# Tuning an antibody against bacterial glutaredoxin

The target is a bacterial glutaredoxin: MADTNPVTLYTTEPCGFCTAAKSLLRERGIDYEEINLARDAAARDSLMERTGQMTFPQVLIGERPIGGFRELLALDRDGSLEKLLSAQA

The starting antibody Fv, with heavy (HC) and light (LC) chains each numbered sequentially: VH: QVQLVQSGAEVKKPGSSVKVSCKASGYSITNDEISWVRQAPGQGLEYLGYIIARYDLINYNDKFKGRVTITADKSTSTAYMELSSLRSEDTAVYYCARESLRSEDLGIDVWGQGTMVTVSS VL: DVVMTQSPLSLPVTLGQPASISCRSSQSAVSLVGLKFFYWFQQRPGQSPRRLIYKASERSSGVPDRFSGSGSGTDFTLKISRVEAEDVGVYYCMQSLQEPHTFGQGTKLEIK

Structure prediction before any mutation:
Amino acid sequence: MADTNPVTLYTTEPCGFCTAAKSLLRERGIDYEEINLARDAAARDSLMERTGQMTFPQVLIGERPIGGFRELLALDRDGSLEKLLSAQA
Amino acid sequence: QVQLVQSGAEVKKPGSSVKVSCKASGYSITNDEISWVRQAPGQGLEYLGYIIARYDLINYNDKFKGRVTITADKSTSTAYMELSSLRSEDTAVYYCARESLRSEDLGIDVWGQGTMVTVSS
Amino acid sequence: DVVMTQSPLSLPVTLGQPASISCRSSQSAVSLVGLKFFYWFQQRPGQSPRRLIYKASERSSGVPDRFSGSGSGTDFTLKISRVEAEDVGVYYCMQSLQEPHTFGQGTKLEIK
Repeated sequence: MADTNPVTLYTTEPCGFCTAAKSLLRERGIDYEEINLARDAAARDSLMERTGQMTFPQVLIGERPIGGFRELLALDRDGSLEKLLSAQA
Repeated sequence: QVQLVQSGAEVKKPGSSVKVSCKASGYSITNDEISWVRQAPGQGLEYLGYIIARYDLINYNDKFKGRVTITADKSTSTAYMELSSLRSEDTAVYYCARESLRSEDLGIDVWGQGTMVTVSS
Repeated sequence: DVVMTQSPLSLPVTLGQPASISCRSSQSAVSLVGLKFFYWFQQRPGQSPRRLIYKASERSSGVPDRFSGSGSGTDFTLKISRVEAEDVGVYYCMQSLQEPHTFGQGTKLEIK
């Protein structure tokens, strides 16, 4: 399977949901880039304006924001996550 | 087949604690949310919080922060909710519920029978 | 907290007539990928609640087709095409996209 869409995980500290998101991605063998914004308020504000989300983690597949941990888990359980990861569009 | 069976009714004095159990049969509690919801007599539904046992992920409604403790025992497929520093306004039926994140069963799909907790002096 | 506002709160209906309940969410109940974390529950007198509708419009197994849900974003509606005596009870909307998950105040449906 070609795994062509990168996963970006924006996190903060402390963040139990962020830890859970990383655990899920590791359980599935999905590579991801973590960008921790705990000490970068300007970047947090920028991200919020870009995605419309106020909370962490924020999960992007390619350029597409998909939500936080519970949304990631829902996509994983219904099989949609694999489709998003493997699709070029 | 899937059932959530809760512990029996309790009468408590103000200032004490109560711990309600919720045993699942017909499925494993590890992967779903087990949610806790209460309903005071004649009132609506009020969400207390949830646990996802696989990730030890617990979320509490801030209204009850500091008074509510939610735990789970995966080996017995049992969730627990403990409410401390009880007040008369905590008199309610307390429900546990399975809250699924699967698209075919999204949300709360199974409720326990409820546990009446009466707080009186 | 996301506020779920139901209307009406009391709904007397003649048997066989339609009923409609609306629910407005103070924030969207639809995720960024379009999954609707919005539900309707029915609580008959003396019983635990039961799920009628999930994902805003999907009927749970065993729910009669006279019940239908619709809506997206912040505005959602439950309709009962022909009210039957067994439909008496309190109806609650709920969202689970934002923590804490929240319910509407309830709509008490009665036969007049």

Nothing here is measured in a lab: the structures are predicted, and every outcome rests on a computed score.

## Round 1: HC Y55E

Problem: What does HC Y55E do in CDR-H2?

Solution: Predicted affinity decreases. HC Tyr55 lies against target Ala20, Ser23 and Phe69 and hydrogen-bonds to target Glu27, while glutamate keeps only the Ala20 contact. Losing the ring and placing an acid near another acid probably both hurt. The starting design remains the running best.

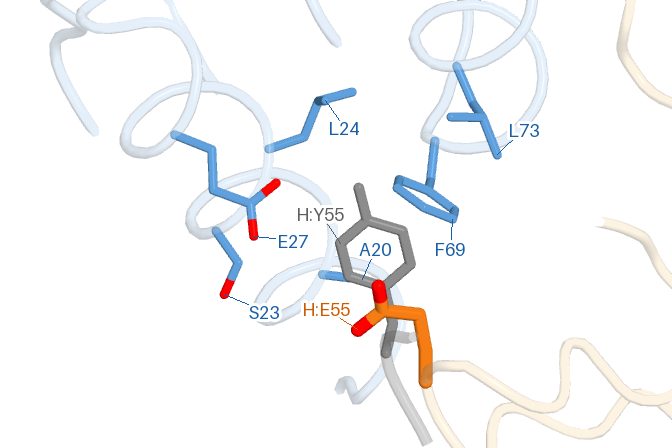
HC Y55E, with the old side chain gray, the new one orange, and target residues including Ala20, Glu27 and Phe69 blue. In every panel, a dashed line is a polar contact in that particular model; a bond that most other predictions lack is treated as absent in the text.

## Round 2: HC Y55R

Problem: How does the opposite charge, HC Y55R, fare?

Solution: It comes out far behind in the prediction. Arginine could in principle pair with target Glu27, but the complex has no reliable modelled arrangement to inspect. With both charges disfavored, the tyrosine ring seems to be what this helical patch prefers.

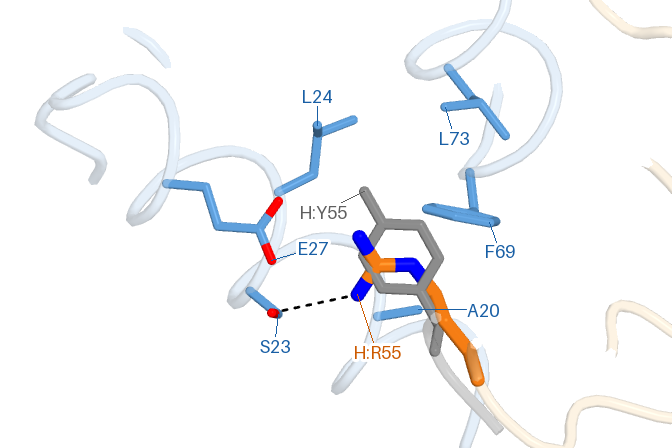
HC Y55R with target Ala20, Ser23, Glu27 and Phe69.

## Round 3: LC L97W

Problem: What happens when LC L97W puts a larger side chain in CDR-L3?

Solution: The variant underperforms in silico. Leucine only grazes target Arg70 and Glu71, whereas tryptophan rests against Glu71. The contacts do not explain the loss, though a bulky ring may suit this charged spot poorly.

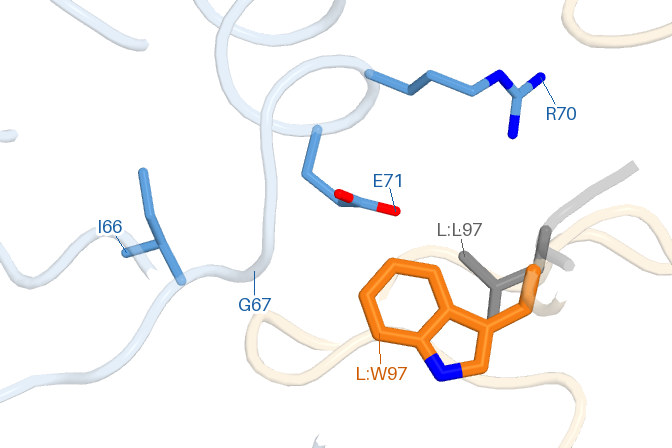
LC L97W beside target Ile66, Gly67, Arg70 and Glu71.

## Round 4: HC D105N

Problem: Does it matter if HC D105N removes a charge from CDR-H3?

Solution: The change is computed to be favorable and joins the running best. Neither aspartate nor asparagine holds a lasting contact with the target, so the cause is unclear. A less negative loop might sit more comfortably near target Asp78.

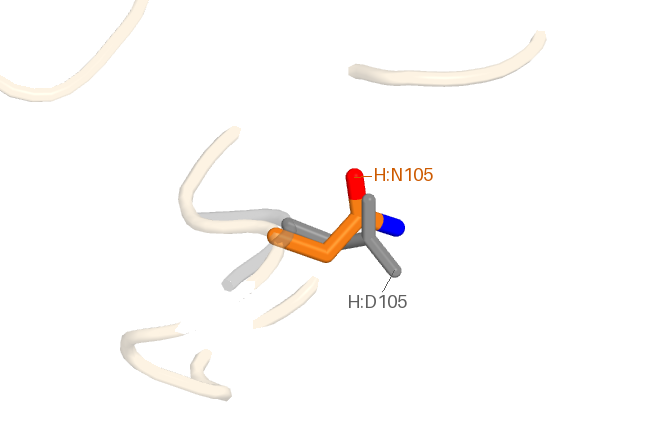
HC D105N, with no target residue near enough to draw.

## Round 5: LC V33E

Problem: How does CDR-L1 respond to an acid, through LC V33E?

Solution: The result is inferior by the score. Valine contacts target Ile66. Glutamate keeps that contact, reaches target Leu75 and Leu84, and forms a salt bridge with target Arg64. Holding a charge among hydrophobic residues plausibly costs more than the bridge repays.

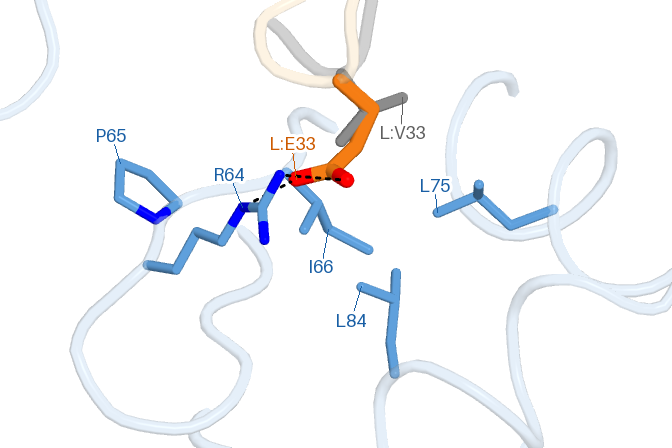
LC V33E among target Arg64, Ile66, Leu75 and Leu84.

## Round 6: LC L32M

Problem: What about LC L32M, next door in CDR-L1?

Solution: Predicted affinity is essentially unchanged, and leucine stays. Both side chains cover target Gln53, Pro65 and Ile66, as one might expect from similarly sized hydrophobic residues. A new hydrogen bond from LC His101 to target Arg70 brings no evident gain.

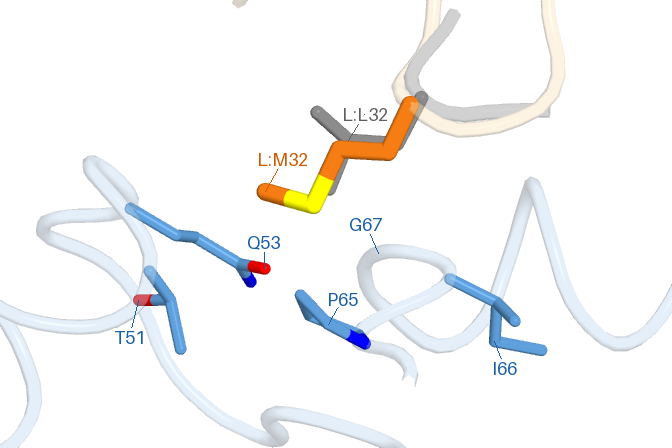
LC L32M against target Gln53, Pro65 and Ile66.

## Round 7: LC S96V

Problem: What follows when LC S96V replaces a small polar residue in CDR-L3?

Solution: This design outperforms the running best in silico and takes its place. Serine's backbone hydrogen bond to target Arg70 gives way to a glancing contact. Elsewhere, target Arg77 trades a backbone hydrogen bond with HC Asn31 for one with HC Ser100, gains a salt bridge with HC Glu99, and is no longer close to the positive HC Arg102. The benefit may come from this rearrangement more than from valine's own contact.

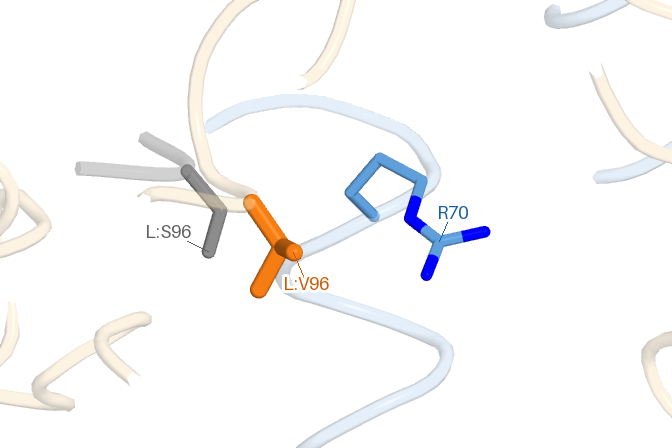
LC S96V next to target Arg70.

## Round 8: HC S103D

Problem: What does an added acid in CDR-H3, HC S103D, do?

Solution: The two designs come out level in the prediction, so serine is retained. Serine brushes target Arg77, while aspartate lies against both Arg77 and Asp78 without forming a salt bridge. LC Lys55 also loses its bridge to target Asp78, perhaps offsetting the closer fit.

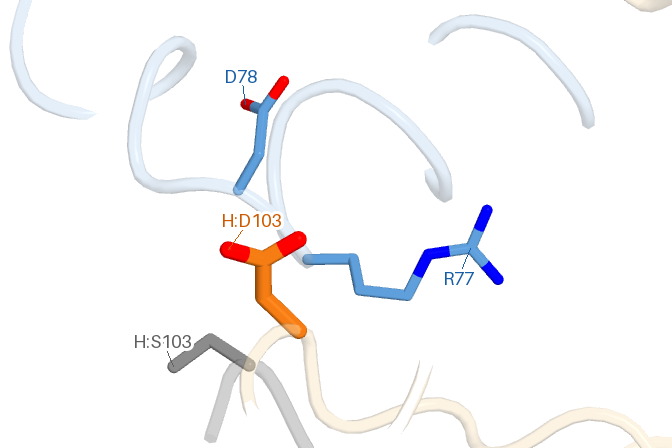
HC S103D near target Arg77 and Asp78.

## Round 9: HC L106I

Problem: Is CDR-H3 sensitive to the shifted branch point of HC L106I?

Solution: By the score it is about a tie, and the change is dropped. Leucine sits against target Asp78, whereas isoleucine only skims Arg77 and Asp78. That hydrophobic contact with a charged residue apparently contributes little.

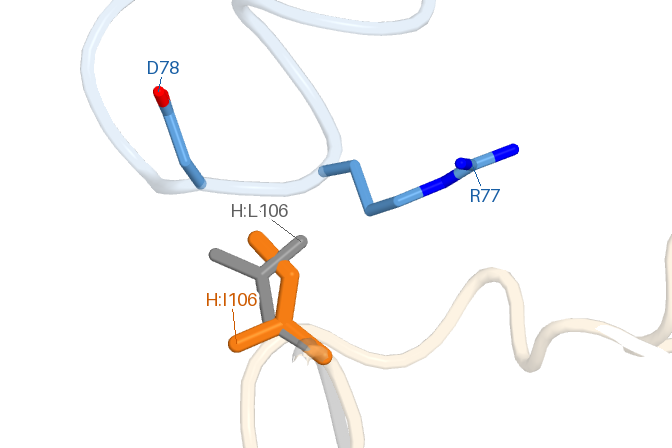
HC L106I beside target Arg77 and Asp78.

## Round 10: HC E104T

Problem: How does HC E104T, a shorter and uncharged residue in CDR-H3, compare?

Solution: It is computed to be roughly neutral and is not kept. Glutamate has no stable partner, while threonine meets target Asp78, and HC Ser103 and Asn105 gain backbone hydrogen bonds to target Arg77. Losses may balance this, including the contacts of HC Leu57 with target Ala20 and HC Leu101 with target Leu73.

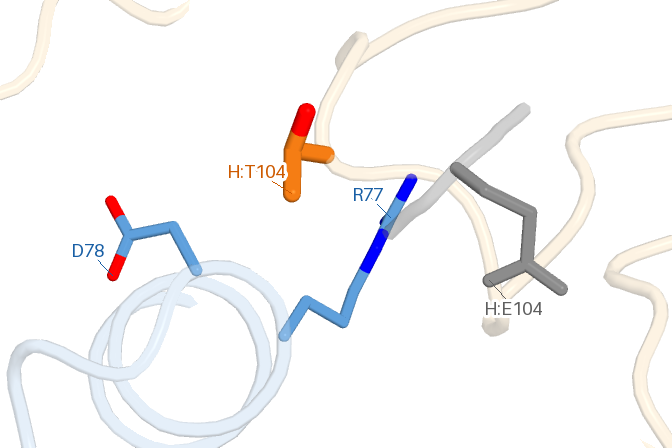
HC E104T near target Arg77 and Asp78, with the old binder laid onto the new pose.

## Round 11: HC S100R

Problem: What is the effect of a long, positive side chain in CDR-H3, from HC S100R?

Solution: Predicted affinity decreases sharply. Serine makes a backbone hydrogen bond to target Arg77, but arginine finds no consistent partner. Target Arg77 leaves HC Glu99 for HC Asn31 and Asp32, and LC Leu35 loses contact with target Leu75. The added bulk and charge likely disturb how the loop receives that target arginine.

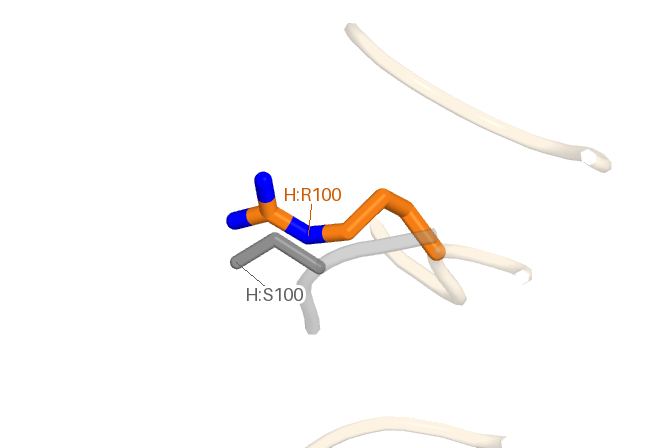
HC S100R, with the old binder laid onto the new pose and no target residue close enough to show.

## Round 12: HC S103D, LC L32M and LC V96S

Problem: What happens when HC S103D and LC L32M are combined with the reversion LC V96S?

Solution: The trio comes out ahead in the prediction and becomes the running best. Where serine made only slight contact, HC Asp103 now holds target Arg77 through a salt bridge and a backbone hydrogen bond. LC Met32 keeps target Pro65 and Ile66 and exchanges Gln53 for Gly67. LC Ser96 restores its backbone hydrogen bond to target Arg70, which also gains a hydrogen bond from HC Tyr50 and a salt bridge from HC Glu99.

No single change can take the credit. Two are neutral alone and the third undoes an earlier gain, suggesting that their effects depend on context.

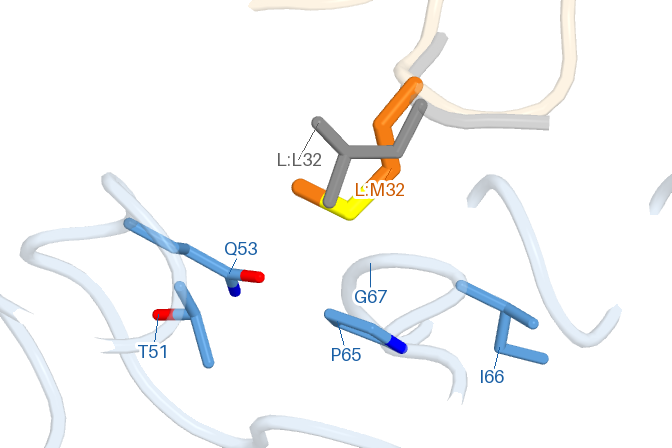
LC L32M with target Gln53, Pro65, Ile66 and Gly67.

## Round 13: HC R54K, LC M32S and LC H101Y

Problem: How do HC R54K, LC M32S and LC H101Y fare together?

Solution: The set is computed to be unfavorable. In CDR-H2, HC Lys54 preserves the salt bridge to target Glu27 and avoids arginine's proximity to target Arg28. In CDR-L3, LC Tyr101 adds a hydrogen bond to target Arg70. However, LC Ser32 hardly reaches the patch methionine covers, and HC Tyr50 and Tyr55 lose their hydrogen bonds to the target. These losses seem to dominate, though the changes are not tested separately.

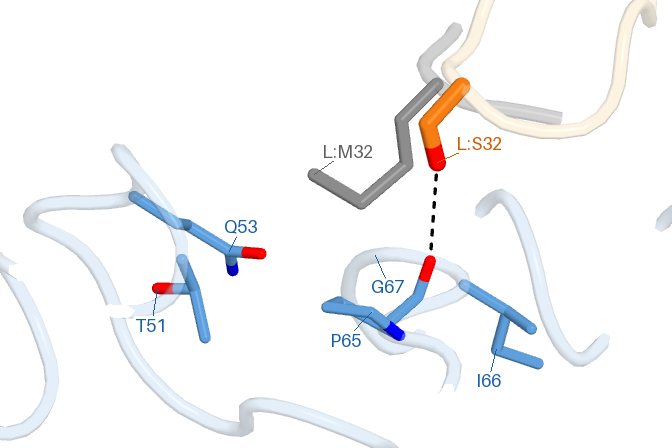
LC M32S facing target Pro65, Ile66 and Gly67.

## Round 14: HC E104N, HC L106D and LC M32W

Problem: What comes of pairing HC E104N and L106D with LC M32W?

Solution: The combination is inferior to the running best by the score. HC Asn104 maintains contact with target Asp78, and HC Asp106 turns a marginal contact into a salt bridge with target Arg77. LC Trp32, though, leaves target Pro65, Ile66 and Gly67 for Gly52 and Gln53, while LC Ser96 loses its bond to target Arg70. A poorer light-chain fit may outweigh the new bridge.

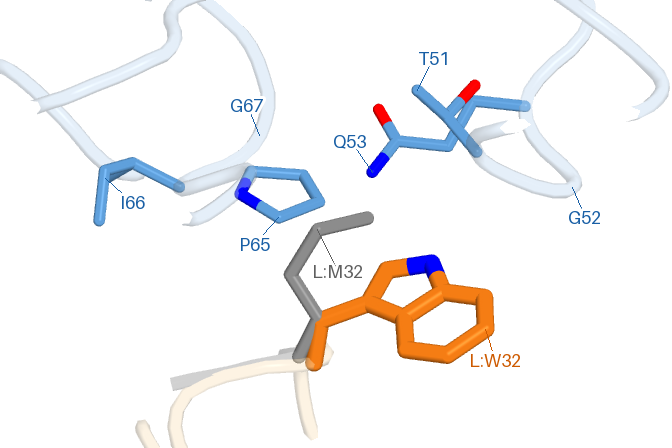
LC M32W with target Gly52, Gln53, Pro65 and Ile66.

## Round 15: HC I58T, D103R and N105L

Problem: Where do HC I58T in CDR-H2 and HC D103R and N105L in CDR-H3 take the design?

Solution: It underperforms by a wide margin in silico. HC Arg103 gives up aspartate's hold on target Arg77, instead bridging to target Asp78 and hydrogen-bonding to target Ser80. The other changed positions have little target contact before or after. Target Arg77 shifts to HC Asn31 and Asp32, and HC Tyr50 loses its bond to target Arg70. The charge reversal is a plausible cause, but it is not isolated.

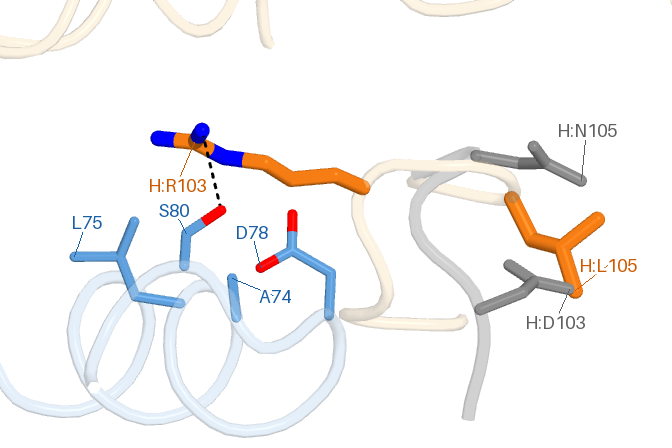
HC D103R and N105L near target Ala74, Leu75, Asp78 and Ser80, with the old binder laid onto the new pose.

## Round 16: LC L35V

Problem: What does trimming a carbon with LC L35V do in CDR-L1?

Solution: It is computed to be strongly unfavorable. Leucine nestles against target Ala74 and Leu75, while the valine variant cannot be placed on the target with confidence. Leucine's longer reach may be needed to meet this helix.

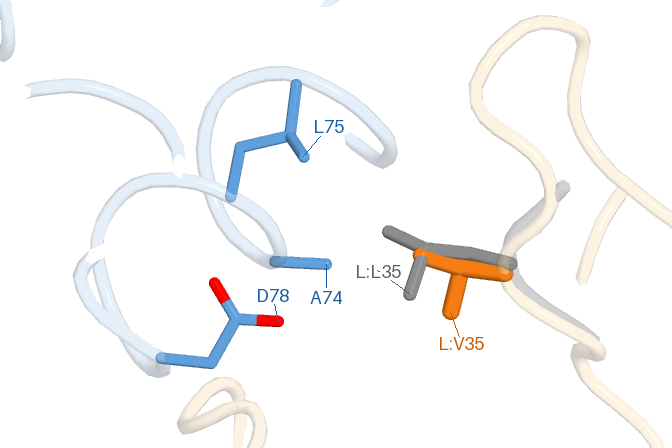
LC L35V laid onto the earlier design's pose, beside target Ala74, Leu75 and Asp78.

## Round 17: HC I52W, Y55W and L101D

Problem: How do HC I52W and Y55W in CDR-H2 combine with HC L101D in CDR-H3?

Solution: Predicted affinity decreases greatly. HC Trp52 meets target Leu73 more fully than isoleucine does, but HC Trp55 loses tyrosine's contact with target Ala20 and its hydrogen bond to target Glu27. HC Asp101 abandons leucine's packing against target Leu73 and Arg77, and HC Tyr50 and Asn59 come away from target Phe17. Crowding and the loss of a hydrophobic anchor could both contribute.

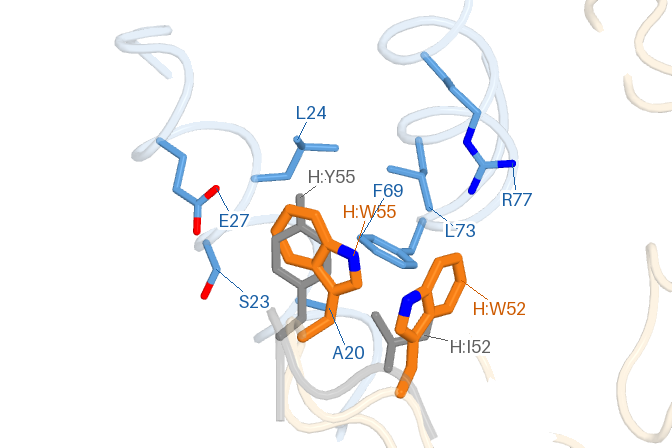
HC Y55W and I52W among target Ala20, Glu27, Phe69 and Leu73.

## Round 18: HC D103P

Problem: What happens when HC D103P constrains the CDR-H3 backbone?

Solution: Proline comes out behind in the prediction. It rests on target Ala74 and Asp78 but lacks aspartate's salt bridge and backbone hydrogen bond to target Arg77, which again turns to HC Asn31 and Asp32. This suggests the acid is useful in this setting, although proline's rigidity could also be responsible.

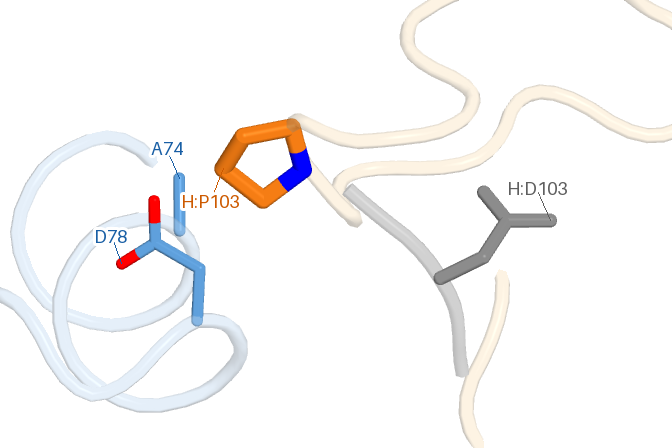
HC D103P near target Ala74 and Asp78, with the old binder laid onto the new pose.

## The final design

The best design overall comes from round 12 and is far superior to the start by the score. It carries HC S103D, HC D105N and LC L32M, with LC Ser96 restored.

Its sequence is: VH: QVQLVQSGAEVKKPGSSVKVSCKASGYSITNDEISWVRQAPGQGLEYLGYIIARYDLINYNDKFKGRVTITADKSTSTAYMELSSLRSEDTAVYYCARESLRDENLGIDVWGQGTMVTVSS VL: DVVMTQSPLSLPVTLGQPASISCRSSQSAVSMVGLKFFYWFQQRPGQSPRRLIYKASERSSGVPDRFSGSGSGTDFTLKISRVEAEDVGVYYCMQSLQEPHTFGQGTKLEIK

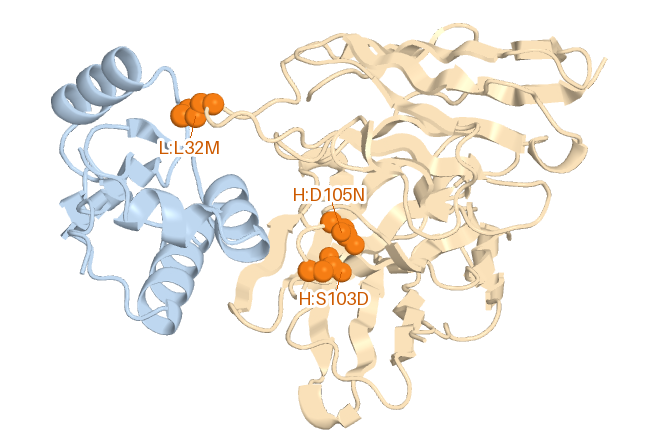
The final complex, with the target pale blue, the binder pale orange and side chains that differ from the start as orange spheres.

## What this target wants from a binder

The predictions favor acidic and hydrogen-bonding partners around target Arg70 and Arg77. HC Glu33, HC Tyr50 and LC Ser96 engage the former, HC Ser100 and Asp103 the latter, and HC Glu99 bridges both. Extra negative charge is not always preferred, since neutral asparagine is favored at HC 105.

They also favor well-sized aromatic and hydrophobic side chains. HC Tyr55 covers target Ala20 and Phe69 while bonding to Glu27, and HC Leu57 and Leu101 meet target Phe17 and Leu73, respectively. Across the target's Pro65 and Ile66 strand and nearby helix, the preference is for methionine or leucine at LC 32, valine at LC 33 and leucine at LC 35.

The predictions argue against charges at HC 55 or LC 33, arginine at HC 100, proline at HC 103, valine at LC 35 and tryptophan at LC 97. Arginine at HC 103, aspartate at HC 101 and very small or large residues at LC 32 are suspect too, though seen only in combinations. A new salt bridge appears to be a poor trade when it disturbs the surrounding packing or existing bonds.